A leucine set between two aspartates, greasy in acidic surroundings, marks one loop of our target, a CheW-like domain-containing protein from Shewanella (possibly a single domain of it). The binder is an antibody Fv. Every structure and every verdict on binding here comes from computation, with no experiment behind it.

Target sequence: MIKSMLTKVINLEPRYLGLISVDMDLDAERIIIMDRISGSILNNTLRPQSGISKTIVSKNYTTLNNIIVGIVDDNMTYNCKFIDGIQAELVDANTVDISQ

Starting design: VH: QVQLVQSGAEVKKPGSSVKVSCKASGGSIRKDRVSWVRQAPGQGLEWMGWIIPVLDYPNYAQKFQGRVIITADESSNTAYMELNSLKSEDTAVYYCAKKRRTEEEKLLGNNHNILDIWGQGTMVTVSS VL: DIVLTQTPLSLPVSLGDQASISCRSSQSVPFIFGYRQLHWYLQKPGQSPKLLIYKVSDRFSGVPDRFSGSGSGTDFTLKISRVEAEDLGVYFCSQTDHNFTVTFGAGTKLELK

The predicted pose of the binder on its target:
Amino acid sequence: MIKSMLTKVINLEPRYLGLISVDMDLDAERIIIMDRISGSILNNTLRPQSGISKTIVSKNYTTLNNIIVGIVDDNMTYNCKFIDGIQAELVDANTVDISQ
Amino acid sequence: QVQLVQSGAEVKKPGSSVKVSCKASGGSIRKDRVSWVRQAPGQGLEWMGWIIPVLDYPNYAQKFQGRVIITADESSNTAYMELNSLKSEDTAVYYCAKKRRTEEEKLLGNNHNILDIWGQGTMVTVSS
Amino acid sequence: DIVLTQTPLSLPVSLGDQASISCRSSQSVPFIFGYRQLHWYLQKPGQSPKLLIYKVSDRFSGVPDRFSGSGSGTDFTLKISRVEAEDLGVYFCSQTDHNFTVTFGAGTKLELK
Repeated sequence: MIKSMLTKVINLEPRYLGLISVDMDLDAERIIIMDRISGSILNNTLRPQSGISKTIVSKNYTTLNNIIVGIVDDNMTYNCKFIDGIQAELVDANTVDISQ
Repeated sequence: QVQLVQSGAEVKKPGSSVKVSCKASGGSIRKDRVSWVRQAPGQGLEWMGWIIPVLDYPNYAQKFQGRVIITADESSNTAYMELNSLKSEDTAVYYCAKKRRTEEEKLLGNNHNILDIWGQGTMVTVSS
Repeated sequence: DIVLTQTPLSLPVSLGDQASISCRSSQSVPFIFGYRQLHWYLQKPGQSPKLLIYKVSDRFSGVPDRFSGSGSGTDFTLKISRVEAEDLGVYFCSQTDHNFTVTFGAGTKLELK
């Protein structure tokens, strides 16, 4: 019966993702999230209006310290800062608040 | 280092409003997240909200949504908390508080909204 | 909404005792930027609260090493190896969420027997 299939779809099992949340200094204009091993850019965006950057990544980043987070001052008043070895937070995609 | 100095104690009647000031010295608060926290006599701490002054961007605890207005004036380096429709249960000490800004964490903070600088507190008494 | 439950609410001690205060959260405390956002404050009588421990176990500047924090997920503990008179007051655990809002526990009063 179609109703039982739709009910099954609505009651999805948890889907896990990685979350990286950053309280950006207002002197930083841009955030860059990178894979530490490959150098791939996972996110490169301007600071949100709230100053709170939230990036969703693969859950694979929640078990290893494979993320580099960098903040960049586009007007070049301050040197950029990078922190490597970051592990993303394991979150449930059905409940996580990704507003920024 | 930044110091937060608050306005003096107030006695208010139920149904009125109060506006508490929090003036900073020793550094600008314009780019900082400034929180307000209250404590009723003999009770615990209750976070009310924060503001980022330069953005004029407040965030309120759900309990106070609709009754609290948090503002800031960059030119006077002062944050304000206004609480409307006062009741006796609003009798409390009201604090402003913020995270210290350091050169080490200047562009990339990892101590999100810890409150390591506190004002002295402002007693607000609501009584008939 | 996350709820932080502290036990005990009152902890009578003698000076020199070891003290242990528990904070249990109703949900996993946020793991933001690689760190659990669970903090401890001390409020001495007549004073504003002061930050003591942040990110579970990091002592704030000027905090003596007799204070230690530990825990994971939902269960956290503050320990004082030898209580001194200056340690008396109310201890609050606190958490910061992904929107940098703050929740406090109800407090634990550390007081002389």

Numbering runs sequentially along each chain, not by an antibody convention. Binder residues are called heavy or light, and the rest are the target's.

That leucine is L26, which heavy L55 touches. Heavy R33, R101 and K31 form salt bridges with D23, D25 and D27, respectively. Heavy L107 and L108 rest on I71, while the light chain reaches V22, Q87 and E89. Each variant is built on the working design, the best so far, and compared with it.

Does the heavy Y57F/E104K/L107E variant lose affinity for the target? Yes, the predicted loss is large. Originally heavy Y57 lies against S50, the heavy E104 backbone hydrogen-bonds to K81, and heavy L107 touches I71 and K81. The variant has no reliable modelled pose, so contacts cannot tell us which mutation hurts.

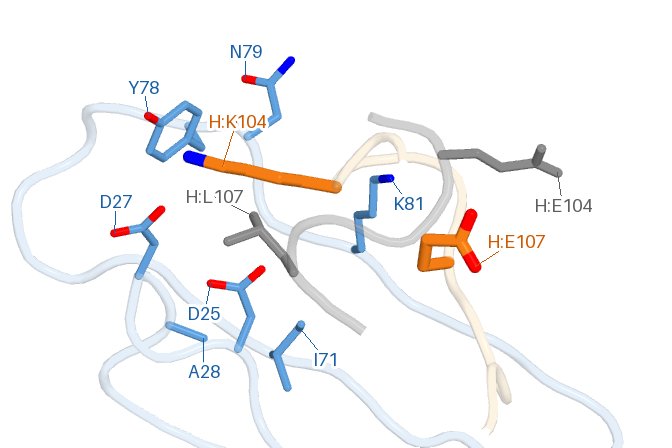
Heavy L107E and E104K near target I71 and K81, with the variant laid onto the earlier pose, old side chains gray, new ones orange and target residues blue. In every panel, a dashed line is a polar contact in that particular model; the text goes by what most predictions agree on, which may be fewer bonds.

Does heavy R33K/L107I with light H98Y bind more tightly than the working design? No, it is predicted to bind far less tightly. The mutations touch the D23 salt bridge, the I71 contact and light H98's hydrogen bond to E89. Even these mild-looking swaps leave no dependable pose to inspect.

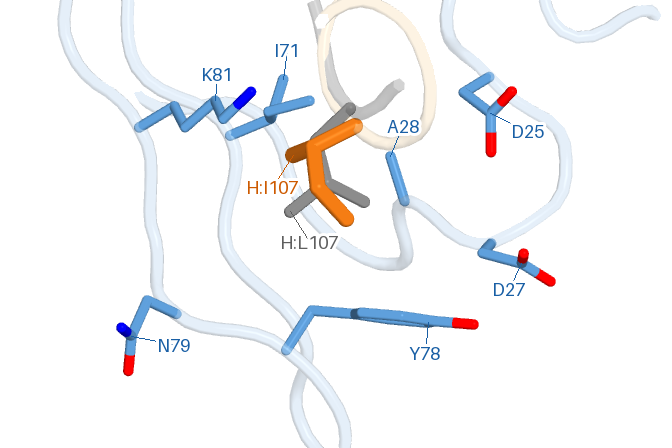
Heavy L107I beside target I71 and K81.

Is heavy Y57F/L107E better, worse or a tie? Worse, by prediction. Heavy F57 still touches S50. Heavy E107 forms a salt bridge with K81 but gives up I71, perhaps a poor trade. The first variant differs only by heavy E104K, so that mutation appears to add harm in this setting.

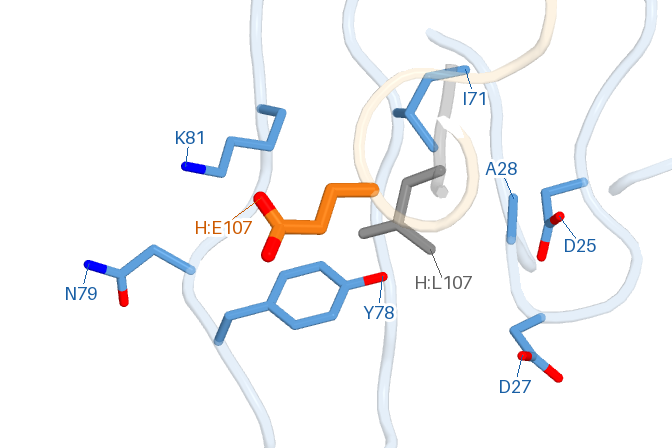
Heavy L107E with target K81, I71 and Y78.

Is heavy L107V with light N99Q/F100H worth pursuing? No, its computed binding is much worse. Light N99 had hydrogen-bonded to K54 and D97, and light F100 had covered V22, D23 and I52. Less hydrophobic contact could be the cause, but no trustworthy pose emerges to check.

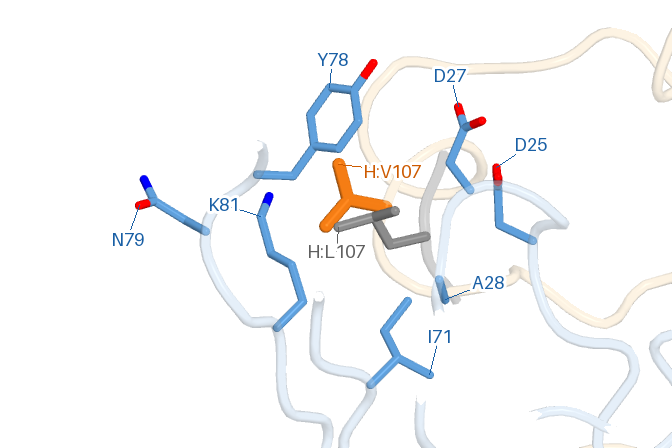
Heavy L107V near target I71 and K81.

Does heavy Y57N/L107F lose affinity? No, predicted affinity is roughly preserved. Heavy N57 replaces packing against S50 with a hydrogen bond to its backbone. Heavy F107 keeps I71 and K81 and adds V69 and I83. This hydrophobic patch seems to accept a ring, though the pair brings no net gain and the working design stays.

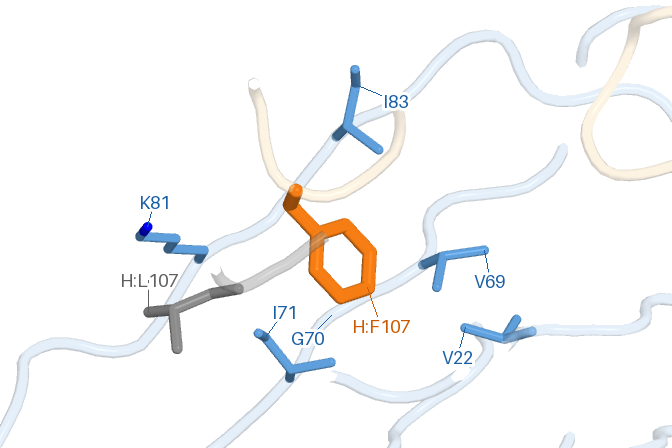
Heavy L107F among target V69, I71, K81 and I83, with the old binder laid onto the new pose.

Does heavy R101G/L107V bind more tightly? No, far less tightly in the model, and its pose is uncertain. Glycine removes the side chain that paired with D25, and valine shortens the one on I71. Both variants carrying heavy L107V fare badly, but neither tests it alone.

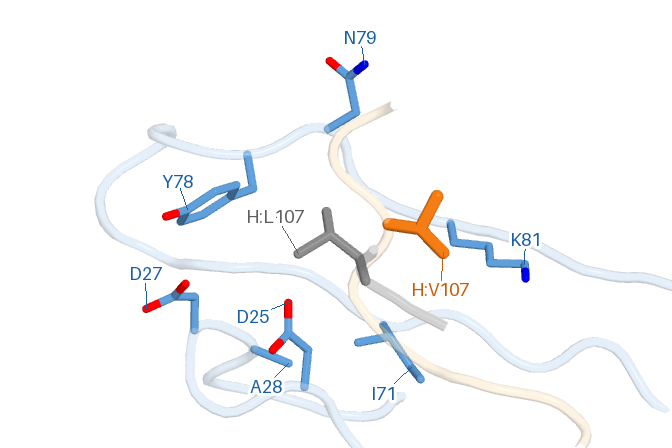
Heavy L107V with target D25, I71 and K81.

How does heavy I52V/L108S with light G34N compare: better, worse or tied? Far better, by prediction, and it becomes the working design. Light G34 only grazed Q87, whereas light N34 hydrogen-bonds to the backbones of G85 and Q87 and rests on I86. Heavy V52 drops faint contacts with L26 and S50, and heavy S108 merely brushes I71 and I83, which the leucine had covered. An amide suits exposed backbone, making the asparagine the likeliest contributor, although it is not isolated.

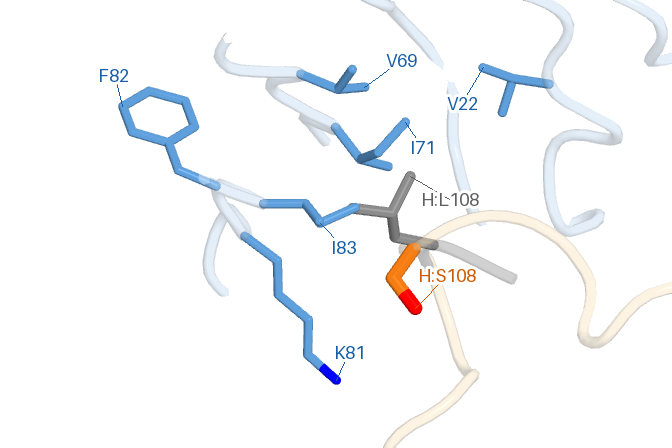
Heavy L108S beside target I71 and I83.

Is heavy V54M/L55K with light F100L worth pursuing? No, it is expected to bind worse. Heavy M54 mostly loses the valine's contact with L26. Heavy K55 keeps L26 but brings its charge near R47, which may repel it. Light L100 holds D23 and I52 but lacks the ring's reach to S21 and V22.

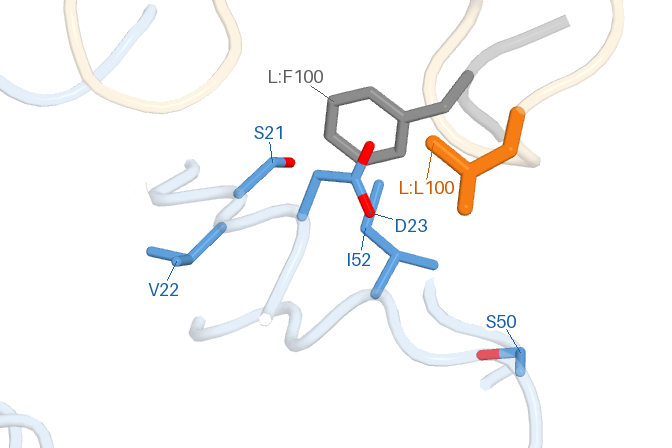
Light F100L with target S21, V22, D23 and I52.

Does heavy L55G with light N34L lose affinity? Yes, the computed loss is large. Heavy G55 lets go of L26. Light L34 still touches I86, but its side chain cannot hydrogen-bond to G85 or Q87, and light F31 and H98 lose packing against E89. This fits a role for the asparagine, though the missing heavy leucine could matter as much.

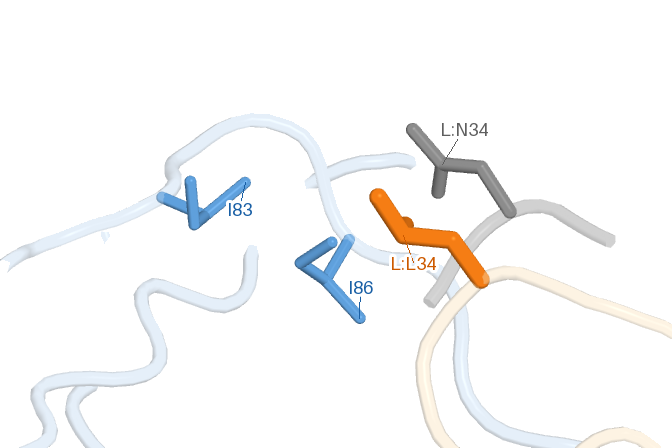
Light N34L near target I83 and I86, with the old binder laid onto the new pose.

Does heavy R33K with light F31Y/H98Q bind more tightly? No, much less tightly, the model predicts. Heavy K33 keeps the D23 salt bridge, and light Q98 keeps the histidine's contacts with L19 and E89. Light Y31 retains Q87 but loses both its packing and its backbone hydrogen bond with E89, while light I32 leaves S21. That slippage is a plausible cause.

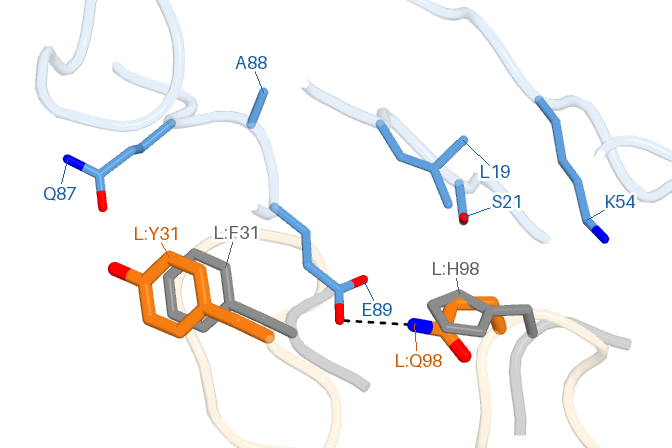
Light H98Q and F31Y around target L19, Q87 and E89.

Is heavy R101K/E103Y with light N99S better, worse or a tie? A predicted tie, so the working design stays. Heavy K101 loses the arginine's salt bridges, by now to both D25 and D27. Heavy Y103 loses a backbone hydrogen bond to K81, and light S99 keeps K54 but not D97. These polar links seem dispensable here, perhaps because water competes for them.

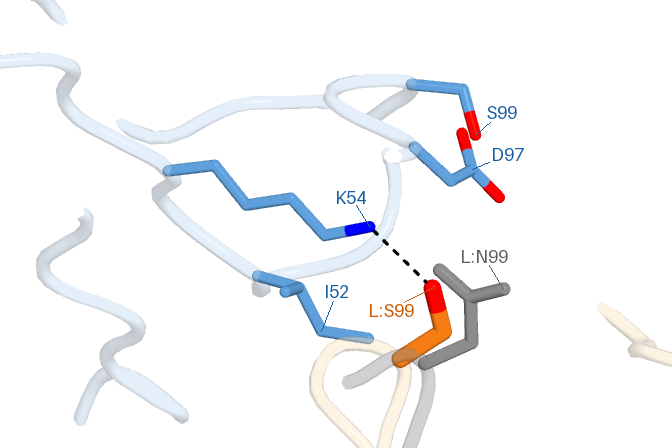
Light N99S with target K54 and D97.

Is light I32L/H98Y worth pursuing? No, its modelled binding is worse. Light L32 loosens the isoleucine's contact with S21. Light Y98 keeps L19, reaches V96 and D97, and hydrogen-bonds with S21 and D97, but abandons E89. The new contacts apparently fail to repay the losses, though glutamine kept E89 in a variant that also fared poorly.

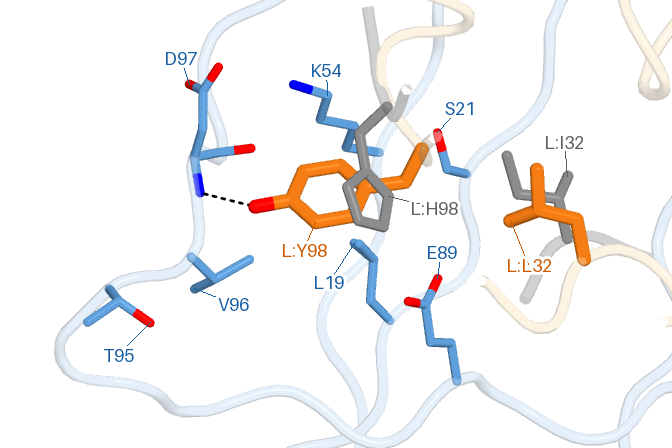
Light H98Y and I32L near target L19, S21, E89 and D97.

Does heavy S108L/N110F lose affinity? No, it gains predicted affinity and becomes the working design. Heavy position 110 moves from D23 to lay its new ring against V22, V69, I71, K81 and I83. Heavy L108, where serine had brushed I71 and I83, now spans D25, D27, A28, I71, V72, D73 and Y78. That differs from the starting leucine's footprint, suggesting a rearranged loop. Burying more hydrophobic surface probably outweighs the loss of heavy R101's salt bridges, but the two mutations cannot be separated.

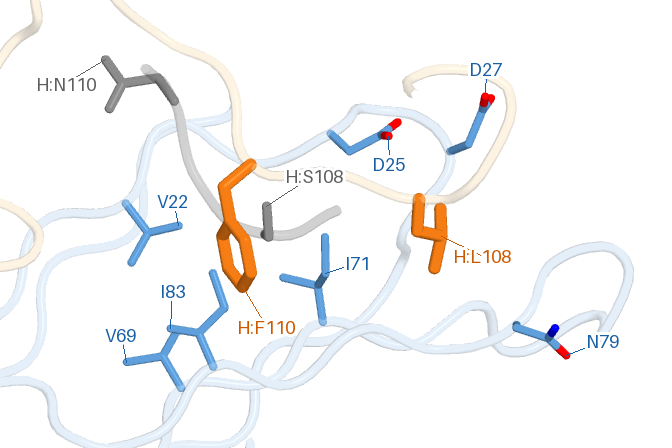
Heavy S108L and N110F among target V22, D25, V69, I71 and I83, with the old binder laid onto the new pose.

Does heavy Y57F/E104K with light F31I bind more tightly? No, less tightly by prediction. Heavy F57 keeps Q49 and S50, and heavy K104 pairs with D25 and D27 where the glutamate had no lasting contact. Light I31 keeps the backbone hydrogen bond to E89 but no longer packs against Q87 or E89, and light I32 leaves S21. The new salt bridges do not seem to compensate.

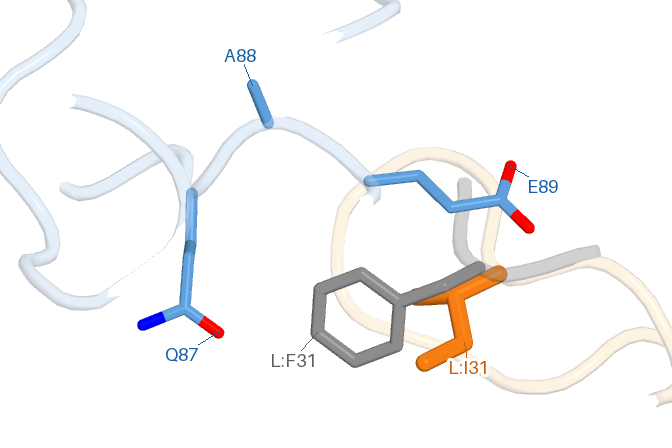
Light F31I beside target Q87, A88 and E89.

The best design overall is thus the heavy S108L/N110F variant, predicted to bind far better than the start, with a confidently modelled interface. Because heavy position 108 returns to leucine, the net mutations are heavy I52V/N110F and light G34N.

Final design: VH: QVQLVQSGAEVKKPGSSVKVSCKASGGSIRKDRVSWVRQAPGQGLEWMGWIVPVLDYPNYAQKFQGRVIITADESSNTAYMELNSLKSEDTAVYYCAKKRRTEEEKLLGFNHNILDIWGQGTMVTVSS VL: DIVLTQTPLSLPVSLGDQASISCRSSQSVPFIFNYRQLHWYLQKPGQSPKLLIYKVSDRFSGVPDRFSGSGSGTDFTLKISRVEAEDLGVYFCSQTDHNFTVTFGAGTKLELK

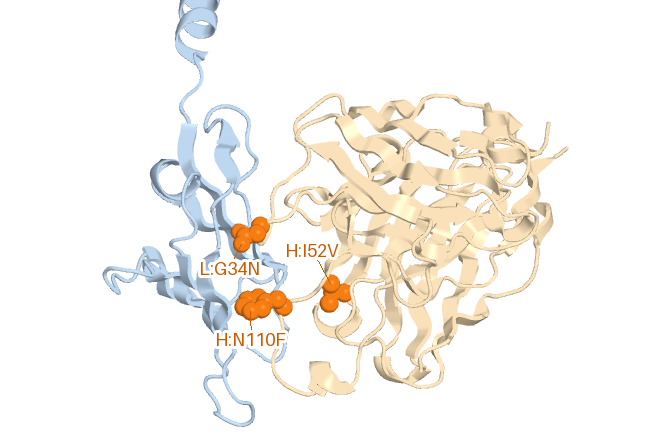
The final complex, with the target pale blue, the binder pale orange and side chains that differ from the start as orange spheres.

What does this target want? The predictions favor hydrophobic cover over V22, V69, I71 and I83, supplied mainly by heavy F110, with heavy L108 and light F33 alongside. They favor an amide at light 34 for the G85 and Q87 backbone, phenylalanines at light 31 and 100, and leucine at heavy 55 against L26. The best design also keeps light I32 on S21, light H98 on E89, and heavy R33 and K31 paired with D23 and D27.

They disfavor variants that trade packing for salt bridges, put positive charge near R47, or loosen the light chain's hold on S21 and E89. Since the mutations come in groups, each single-position preference remains an inference.